Engineer: The target is HPr, a phosphocarrier protein from Clostridia: MKNLEIELTNETGLHARPASLFIREASKYTSDIVVVKDGTEYNGKSIMGILSMGATKGDKLNIKIDGSDEEEAYEGLKNLFENEIK

The starting binder is a nanobody, numbered sequentially along its chain: QVQLVESGGGVVQPGRSLRLSCAASGSISSLVRMGWYRQAPGKQRELVASINVADGAANYADSVKGRFTISRDNSKNTMYLQMNSLKPEDTAVYYCYARATDPDAPLGSIFIRYWGQGTQVTVSS

Co-folded model of the target and the binder:
């Protein structure tokens, strides 16, 4: 199991375009991807899950990644937040 | 909407083995992870092992690595915990656990957790 801790620094947070990028990346993997915000476990492979959590600039997320490809998923999502969601 | 029923607990001597079973029924297509927690008297419930439903990847607590093996039979919707080289410290109530998509949430957006009733494992001479 991997834990990716992210603080959102972009102005729009996880709104429409960033949410689409997140889902496209997360859906590449067989690992389960759980985004924890304020104690709620959101499905990281559901566009409704990502949009409904209402994540904005300054929010802290814990992304739990667990499966056979968890290392690749961790690095892919980490790269997404560092390089594509700005 | 998922029901979990454990079986296989009992009293055994140190060094012996037990195999726990957890049968899942109901909305089983919503399952994403299953596992085992245990709770000893006076202690907090702790994770023992879990398995990813999609690819079968397993995780173990350090205290059970090399002694316990989690597996799942998809055709029977049953998860197993093979517990070898049992120690008195393994004495606890063992709970089956599952994470599934919440049927009341749209498009599988949120997960919820299900628990079994627990099965007692006692390791004593």
């Amino acid at each position: 199991m991997k834990n990716l801790e992210i603080e959102l620094t972009n102005e729009t947070g996880l709104h429409a375009r960033p949410a689409s990028l997140f889902i496209r990346e997360a859906s590449k993997y067989t690992s389960d991807i759980v985004v924890v915000k304020d104690g709620t476990e959101y499905n990281g492979k559901s566009i409704m899950g990502i949009l409904s959590m209402g994540a904005t600039k300054g929010d802290k997320l814990n992304i739990k990644i667990d499966g056979s490809d968890e290392e690749e998923a961790y690095e892919g999502l980490k790269n997404l937040f560092e390089n594509e969601i700005k | 909407q998922v029901q979990l029923v454990e079986s296989g607990g009992g009293v055994v001597q140190p060094g012996r083995s037990l195999r726990l079973s957890c049968a899942a029924s109901g909305s089983i297509s919503s399952l994403v992870r299953m596992g085992w927690y245990r709770q000893a008297p006076g202690k907090q419930r702790e994770l023992v092992a879990s398995i990813n439903v999609a690819d079968g990847a397993a995780n173990y607590a350090d205290s059970v690595k090399g002694r316990f093996t989690i597996s799942r039979d998809n055709s029977k919707n049953t998860m197993y915990l093979q517990m070898n080289s049992l120690k008195p410290e393994d004495t606890a109530v063992y709970y089956c656990y599952a994470r599934a998509t919440d049927p009341d949430a749209p498009l599988g957006s949120i997960f919820i957790r299900y628990w079994g009733q627990g099965t007692q494992v006692t390791v004593s001479s």

How does it sit?

Analyst: All structures here, and all verdicts on whether binding rises, falls or holds, are computed rather than measured. The binder's CDR3 runs along HPr's strand at Glu41 to Asn43, pairing backbone to backbone and resting against Val34 and the helical Met48. Binder arginines in CDR1 and CDR3 form salt bridges with HPr's Asp32, Glu41 and Asp66, while CDR2 meets the target loops around Thr30 and Ser68.

Engineer: In the binder, CDR2's Asp55 hydrogen-bonds to HPr's Thr30 and Ser68. CDR3's Ser109 pairs with the backbone of HPr's Asn43 and touches Met48. Should Asp55Arg with Ser109Ala be avoided?

Analyst: In this design, yes: predicted binding drops. Ala109 keeps serine's contacts, but Arg55 only grazes HPr's Thr30, and binder Leu107 loses its hold on the target. The missing contacts may explain the drop, though neither mutation is isolated.

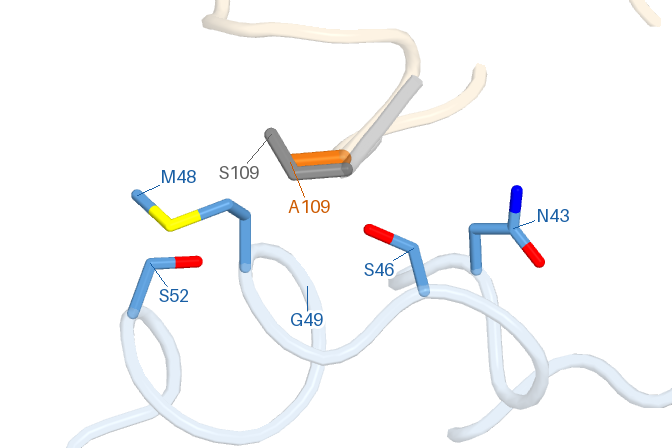
Ser109Ala near HPr's Asn43 and Met48, with the old side chain gray, the new one orange and target residues blue. Throughout, dashed lines are the polar contacts of just the one model drawn; a bond that most other predictions lack is treated as absent in the text.

Engineer: In CDR3, Leu107 touches HPr's Met48 and bonds to Ser46 through its backbone, while Gly108's backbone bonds to HPr's Asn43. Rank Leu107Gly, Gly108Asn and Ser109Ala together against the starting design.

Analyst: The variant appears stronger in the prediction and becomes the current lead. The backbone bonds all survive, and Ala109 still touches HPr's Met48, although Gly107 does not. Perhaps the loop adopts its bound shape more easily, but no single mutation can take the credit.

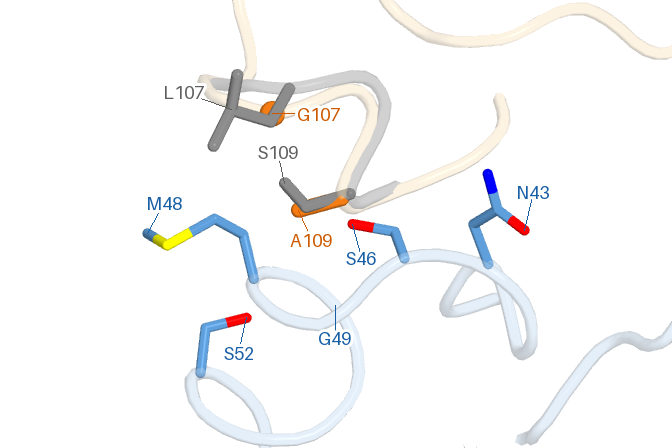
Ser109Ala and Leu107Gly beside HPr's Asn43, Ser46 and Met48.

Engineer: CDR3's Arg113 forms a salt bridge with HPr's Glu41 but lies near its Lys64. Is Arg113Ser worth pursuing?

Analyst: Not for binding, which is predicted to stay about the same, so the lead stands. Ser113 hardly reaches HPr's Glu41. Relief from the lysine's like charge may offset the lost bridge.

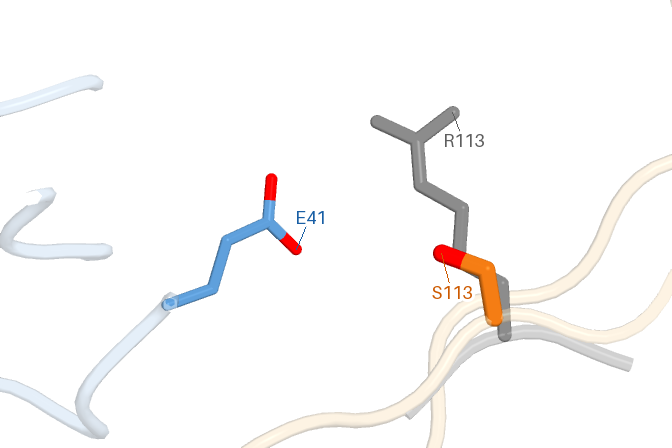
Arg113Ser beside HPr's Glu41.

Engineer: CDR3's Phe111 lies against HPr's Val34, Glu41, Tyr42 and Asn43, pairing with Glu41's backbone. True or false: Phe111Tyr would outperform the current lead.

Analyst: False, it is predicted to underperform badly. Tyrosine keeps most of the packing and adds a hydrogen bond to HPr's Asn43, but binder Arg33 loses some contact with HPr's Asp66. Accommodating the hydroxyl may shift the whole binder.

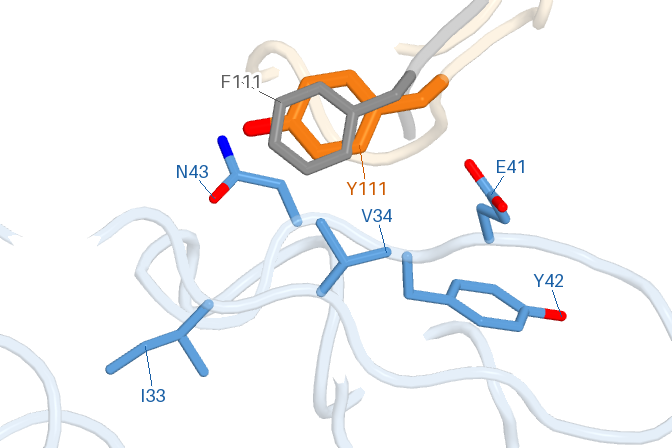
Phe111Tyr among HPr's Val34, Glu41, Tyr42 and Asn43.

Engineer: CDR1's Arg33 bridges to HPr's Asp32 and Asp66. CDR3's Arg99 bridges to HPr's Asp32 and Glu41 and touches Val34, while binder Pro106 brushes HPr's Met48. Does combining Arg33Asn, Arg99Gly and Pro106Phe sacrifice binding strength?

Analyst: Yes, heavily, by the prediction, and no reliable pose emerges. Removing both positive charges from an acidic patch is a plausible cause, but the three effects cannot be separated.

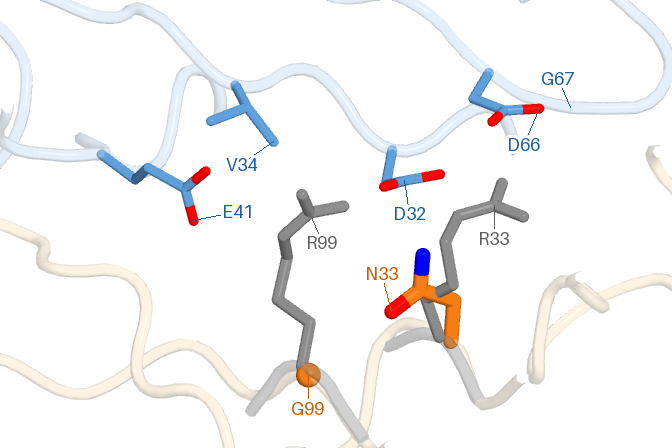
Arg33Asn and Arg99Gly near HPr's Asp32, Glu41 and Asp66, with the variant laid onto the earlier design's pose.

Engineer: Binder Ala109 pairs with the backbone of HPr's Asn43 and sits against Met48. Predict the effect of Ala109Leu on complex formation.

Analyst: It is predicted to be strongly disfavoured, with no settled placement for the binder. Leucine's branched bulk probably fits poorly where the loop passes the target's helix.

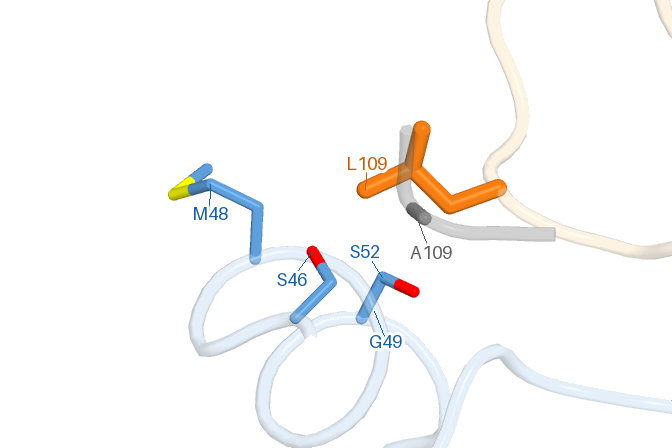
Ala109Leu beside HPr's Ser46, Met48, Gly49 and Ser52.

Engineer: CDR2's Asn52 hydrogen-bonds to HPr's Asp32 and the backbones of Thr30 and Asp66. Should Asn52Arg be avoided when combined with Arg33Asn, at the aspartate bridges, and Ala109Ser, beside HPr's Met48?

Analyst: Yes, predicted binding plunges and the pose becomes uncertain. Serine at 109 was compatible with the starting pose, so suspicion falls on the other two mutations. An arginine at 52 apparently cannot stand in for the one at 33.

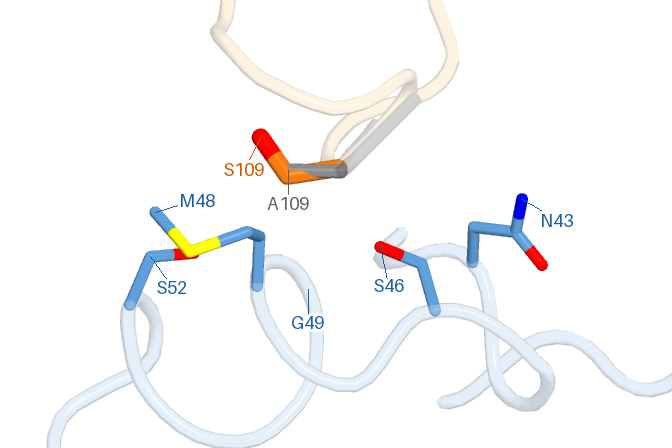
Ala109Ser near HPr's Asn43 and Met48.

Engineer: CDR3's Pro106 only brushes HPr's Met48. Which binds more strongly, Pro106Leu or the current lead?

Analyst: Neither; they look equivalent in the prediction, so proline stays. Leucine makes equally little contact, suggesting this side chain contributes little.

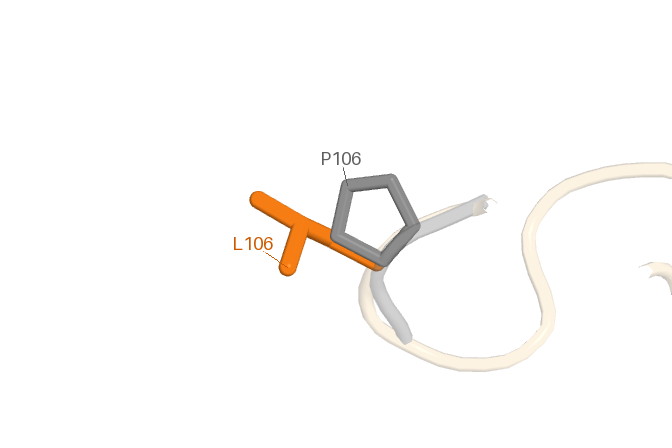
Pro106Leu, with no target residue close enough to be drawn.

Engineer: Binder Ala109 rests on HPr's Met48, and binder Arg113 bridges to HPr's Glu41. Is Ala109Arg with Arg113Ser worth pursuing?

Analyst: No, it is predicted to bind worse. Arg109 keeps the backbone pairing and packing, while Ser113 makes no lasting contact. Since Arg113Ser alone was neutral, Arg109 is the likelier cause, perhaps because its long, charged side chain suits the methionine poorly.

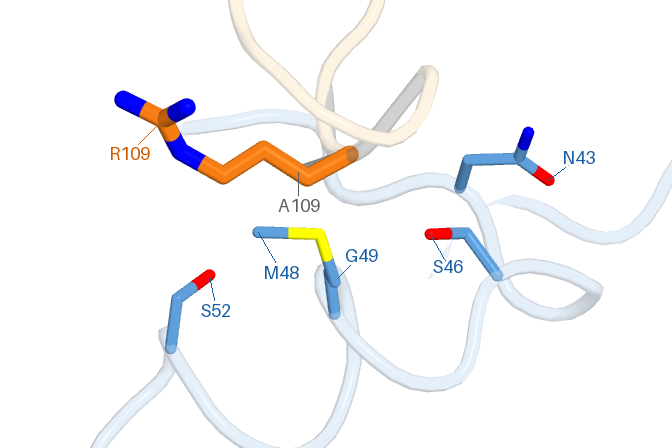
Ala109Arg near HPr's Asn43 and Met48.

Engineer: Binder Asp55 still bonds to HPr's Thr30 and Ser68, close to its Asp69, and binder Arg113 still bridges to HPr's Glu41. True or false: Asp55Arg with Arg113Ser would outperform the current lead.

Analyst: True, according to the prediction, and it becomes the current lead. Arg55 barely meets HPr's Thr30, and Ser113 hydrogen-bonds to HPr's Glu41. CDR2 resettles: Asn52 loses its hydrogen bonds while Ser50 gains one to HPr's Asp66. Removing repulsion from HPr's Asp69 may help, but Asp55Arg also featured in an earlier losing variant, so any benefit seems to depend on context.

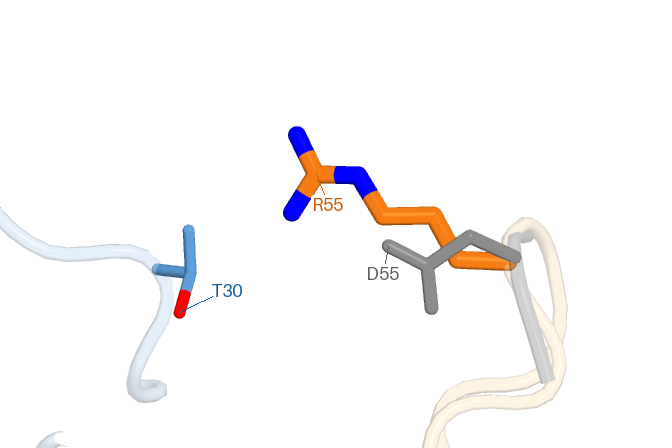
Asp55Arg near HPr's Thr30, with the earlier binder laid onto the variant's pose.

Engineer: Binder Arg99 now bridges to HPr's Asp32 and touches Val34, with HPr's Lys64 nearby. Does Arg99His sacrifice binding strength?

Analyst: Yes, the predicted loss is large, and no dependable pose remains. Histidine's rigid, polar, mostly uncharged ring may preserve neither the bridge nor the packing against valine.

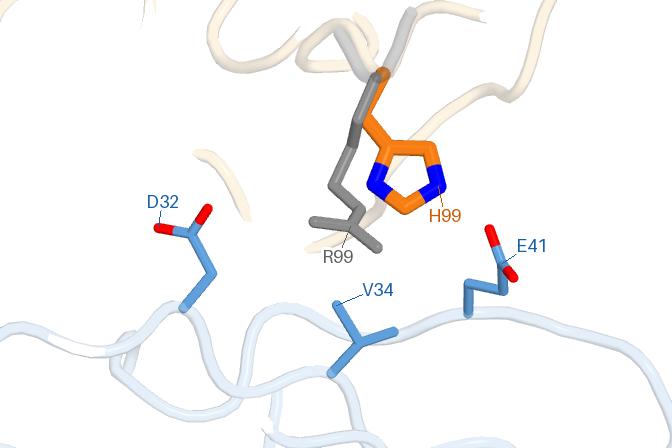
Arg99His near HPr's Asp32, Val34 and Glu41.

Engineer: Binder Phe111 covers HPr's Val34, Tyr42 and Asn43. What does Phe111Ile do to complex formation?

Analyst: It is predicted to be disfavoured. Isoleucine keeps the backbone pairing and touches HPr's Glu41 and Asn43, but loses Val34 and Tyr42. Binder Arg99 also loses its bridge. The flat ring probably spans this surface better.

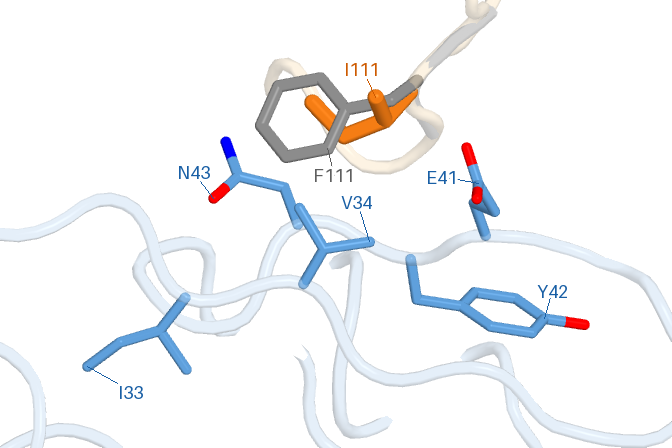
Phe111Ile among HPr's Val34, Glu41, Tyr42 and Asn43.

Engineer: Binder Asn52 now only grazes HPr's Asp32, to which binder Arg99 bridges. Should Asn52Lys with Arg99His be avoided?

Analyst: Yes, predicted binding falls steeply, without a trustworthy pose. Arg99His did that alone, so all this shows about Lys52 is that it brings no rescue.

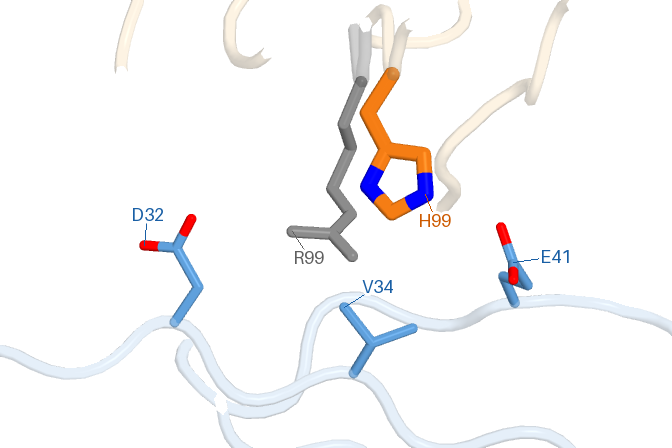
Arg99His, from the variant that also has Asn52Lys, near HPr's Asp32, Val34 and Glu41.

Engineer: Binder Arg33 bridges to HPr's Asp32 and Asp66, and binder Phe111 lies over HPr's Val34 and Tyr42. Rank Arg33Tyr with Phe111Leu against the current lead.

Analyst: The current lead is predicted to bind far more strongly. Leu111 keeps the packing partners, and Tyr33 touches both target aspartates and hydrogen-bonds to Asp66, but the salt bridges are gone. Lost charge is the likelier explanation, though leucine may contribute.

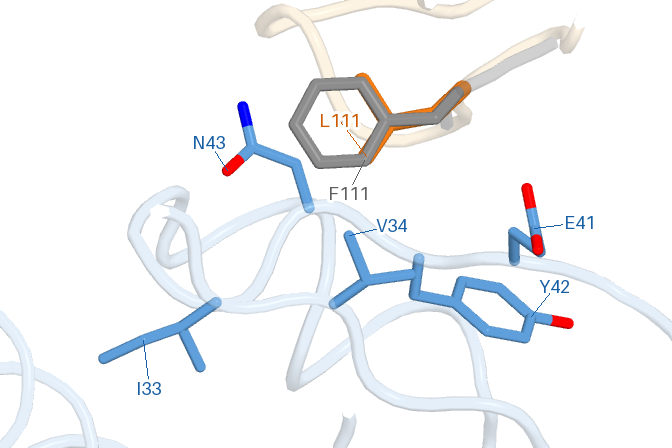
Phe111Leu among HPr's Val34, Glu41, Tyr42 and Asn43.

Engineer: Back to binder Arg99, with its bridge to HPr's Asp32, its contact with Val34 and the nearby target Lys64. Is Arg99Leu worth pursuing?

Analyst: Yes, it is predicted to bind better and becomes the current lead. Leucine gives up the bridge but still packs against HPr's Val34. It plausibly offers a nonpolar fit that histidine could not, while removing a positive charge near the lysine.

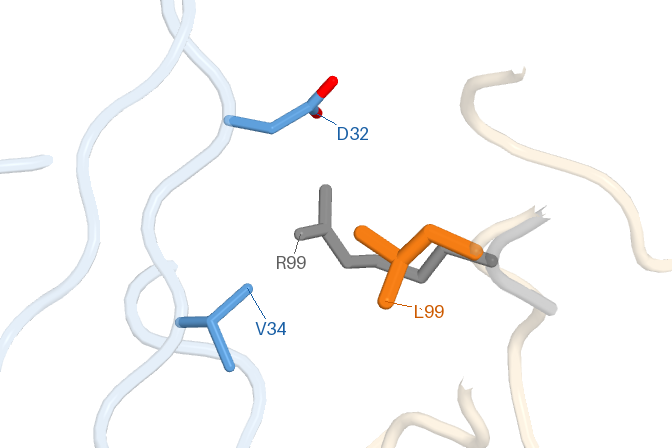
Arg99Leu near HPr's Asp32 and Val34.

Engineer: Binder Ala109 and Phe111 both pair with the target strand, resting on HPr's Met48 and Val34 respectively. True or false: Ala109Gln with Phe111Lys would outperform the current lead.

Analyst: False, it is predicted to fall far short, and its placement is unresolved. Both mutations put long polar side chains against nonpolar partners, so either could be responsible.

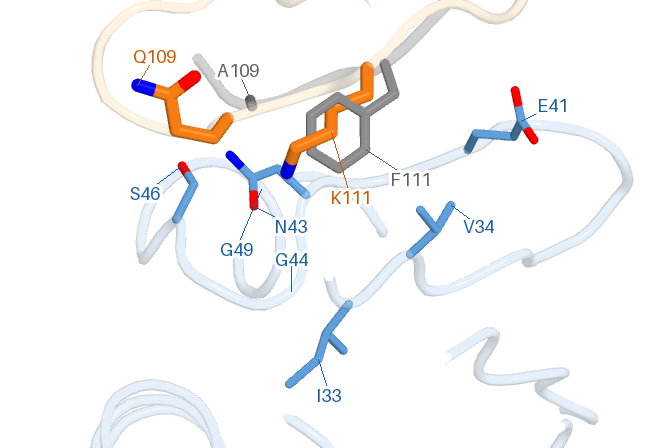
Phe111Lys and Ala109Gln near HPr's Val34, Glu41, Asn43 and Gly49, with the variant laid onto the earlier design's pose.

Engineer: Does Ala109Thr alone, at that contact with HPr's Asn43 and Met48, sacrifice binding strength?

Analyst: Yes, predicted strength declines. Threonine keeps those contacts and adds HPr's Gly49, but binder Gly107 loses its backbone bond to HPr's Ser46. Even this modest branch may nudge the loop out of place.

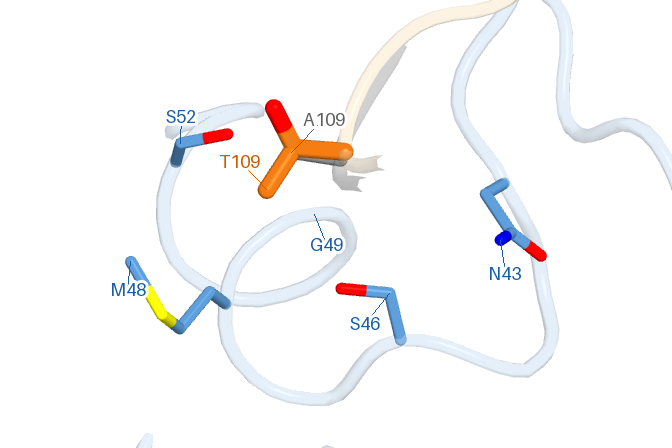
Ala109Thr beside HPr's Ser46, Met48 and Gly49.

Engineer: Binder Arg33 bridges to both HPr aspartates and also bonds to Asp66's backbone. Predict the effect of Arg33Met.

Analyst: Complex formation is predicted to be strongly disfavoured. Methionine scarcely touches either aspartate, and binder Leu99 loses HPr's Val34. This single mutation suggests that a long side chain is not enough without arginine's charged, hydrogen-bonding tip.

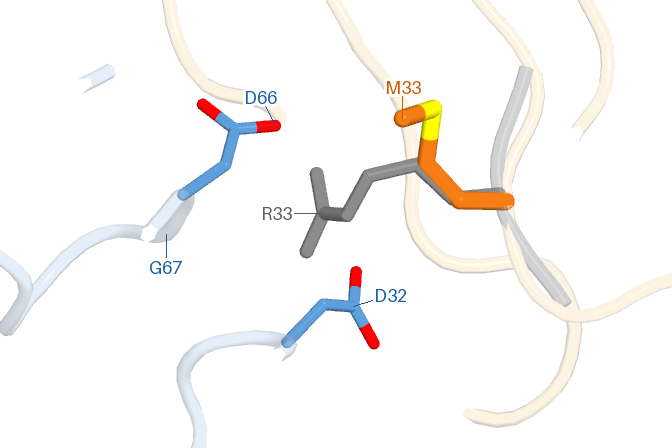
Arg33Met near HPr's Asp32, Asp66 and Gly67.

Engineer: Binder Arg33 holds those aspartates, Asn52 grazes HPr's Asp32, and Phe111 covers HPr's Val34 and Tyr42. Should Arg33Lys, Asn52His and Phe111Ile together be avoided?

Analyst: Yes, predicted binding drops sharply. Lys33 keeps both salt bridges but loses the bond to the backbone of HPr's Asp66, and His52 makes little contact. Ile111 misses HPr's Tyr42, and binder Leu99 loses HPr's Val34. Phe111Ile was already unfavourable alone, so lysine's share is uncertain.

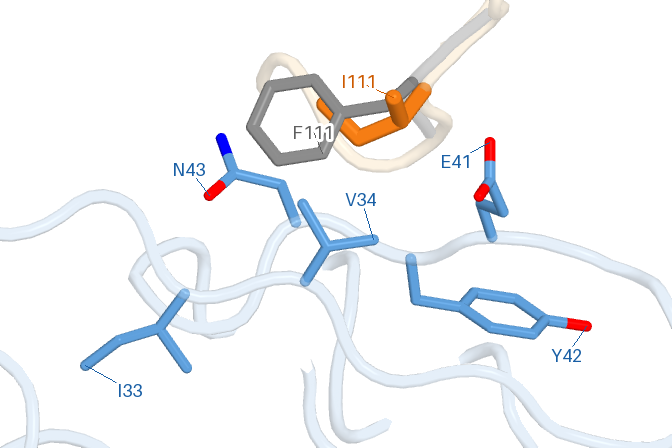
Phe111Ile, from the triple variant, among HPr's Val34, Glu41, Tyr42 and Asn43.

Engineer: Which design comes out best overall?

Analyst: The one carrying Asp55Arg, Arg99Leu, Leu107Gly, Gly108Asn, Ser109Ala and Arg113Ser. It is predicted to bind far better than the start, with a confidently modelled interface. Its sequence is: QVQLVESGGGVVQPGRSLRLSCAASGSISSLVRMGWYRQAPGKQRELVASINVARGAANYADSVKGRFTISRDNSKNTMYLQMNSLKPEDTAVYYCYALATDPDAPGNAIFISYWGQGTQVTVSS

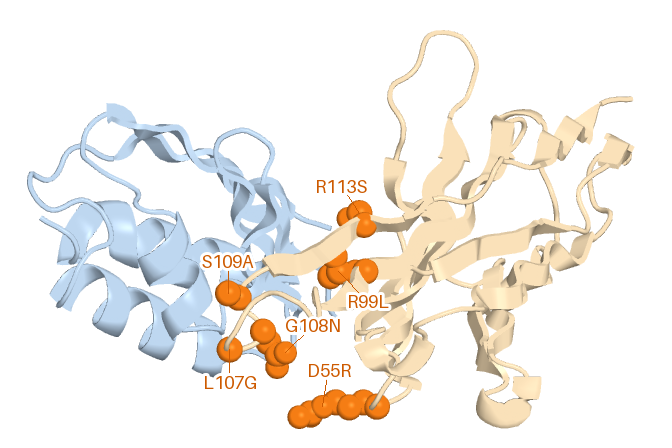
The whole final complex, with HPr pale blue, the binder pale orange and side chains that differ from the start as orange spheres.

Engineer: So what does this target want from a binder?

Analyst: The predictions favour arginine at binder position 33, facing HPr's Asp32 and Asp66, with binder Ser50 and Asn59 adding hydrogen bonds to Asp66. They favour a CDR3 whose backbone bonds to HPr's Glu41, Asn43 and Ser46, with a small alanine at 109 against Met48, and phenylalanine at 111 and leucine at 99 against Val34. Binder positions 106 and 113 look more tolerant, and arginine at 55 depends on context.

They argue against removing the charge at 33, enlarging 109, replacing the phenylalanine at 111 even with tyrosine, or putting histidine at 99. An extra contact is no guarantee of better predicted binding, and a salt bridge near a like charge may be expendable.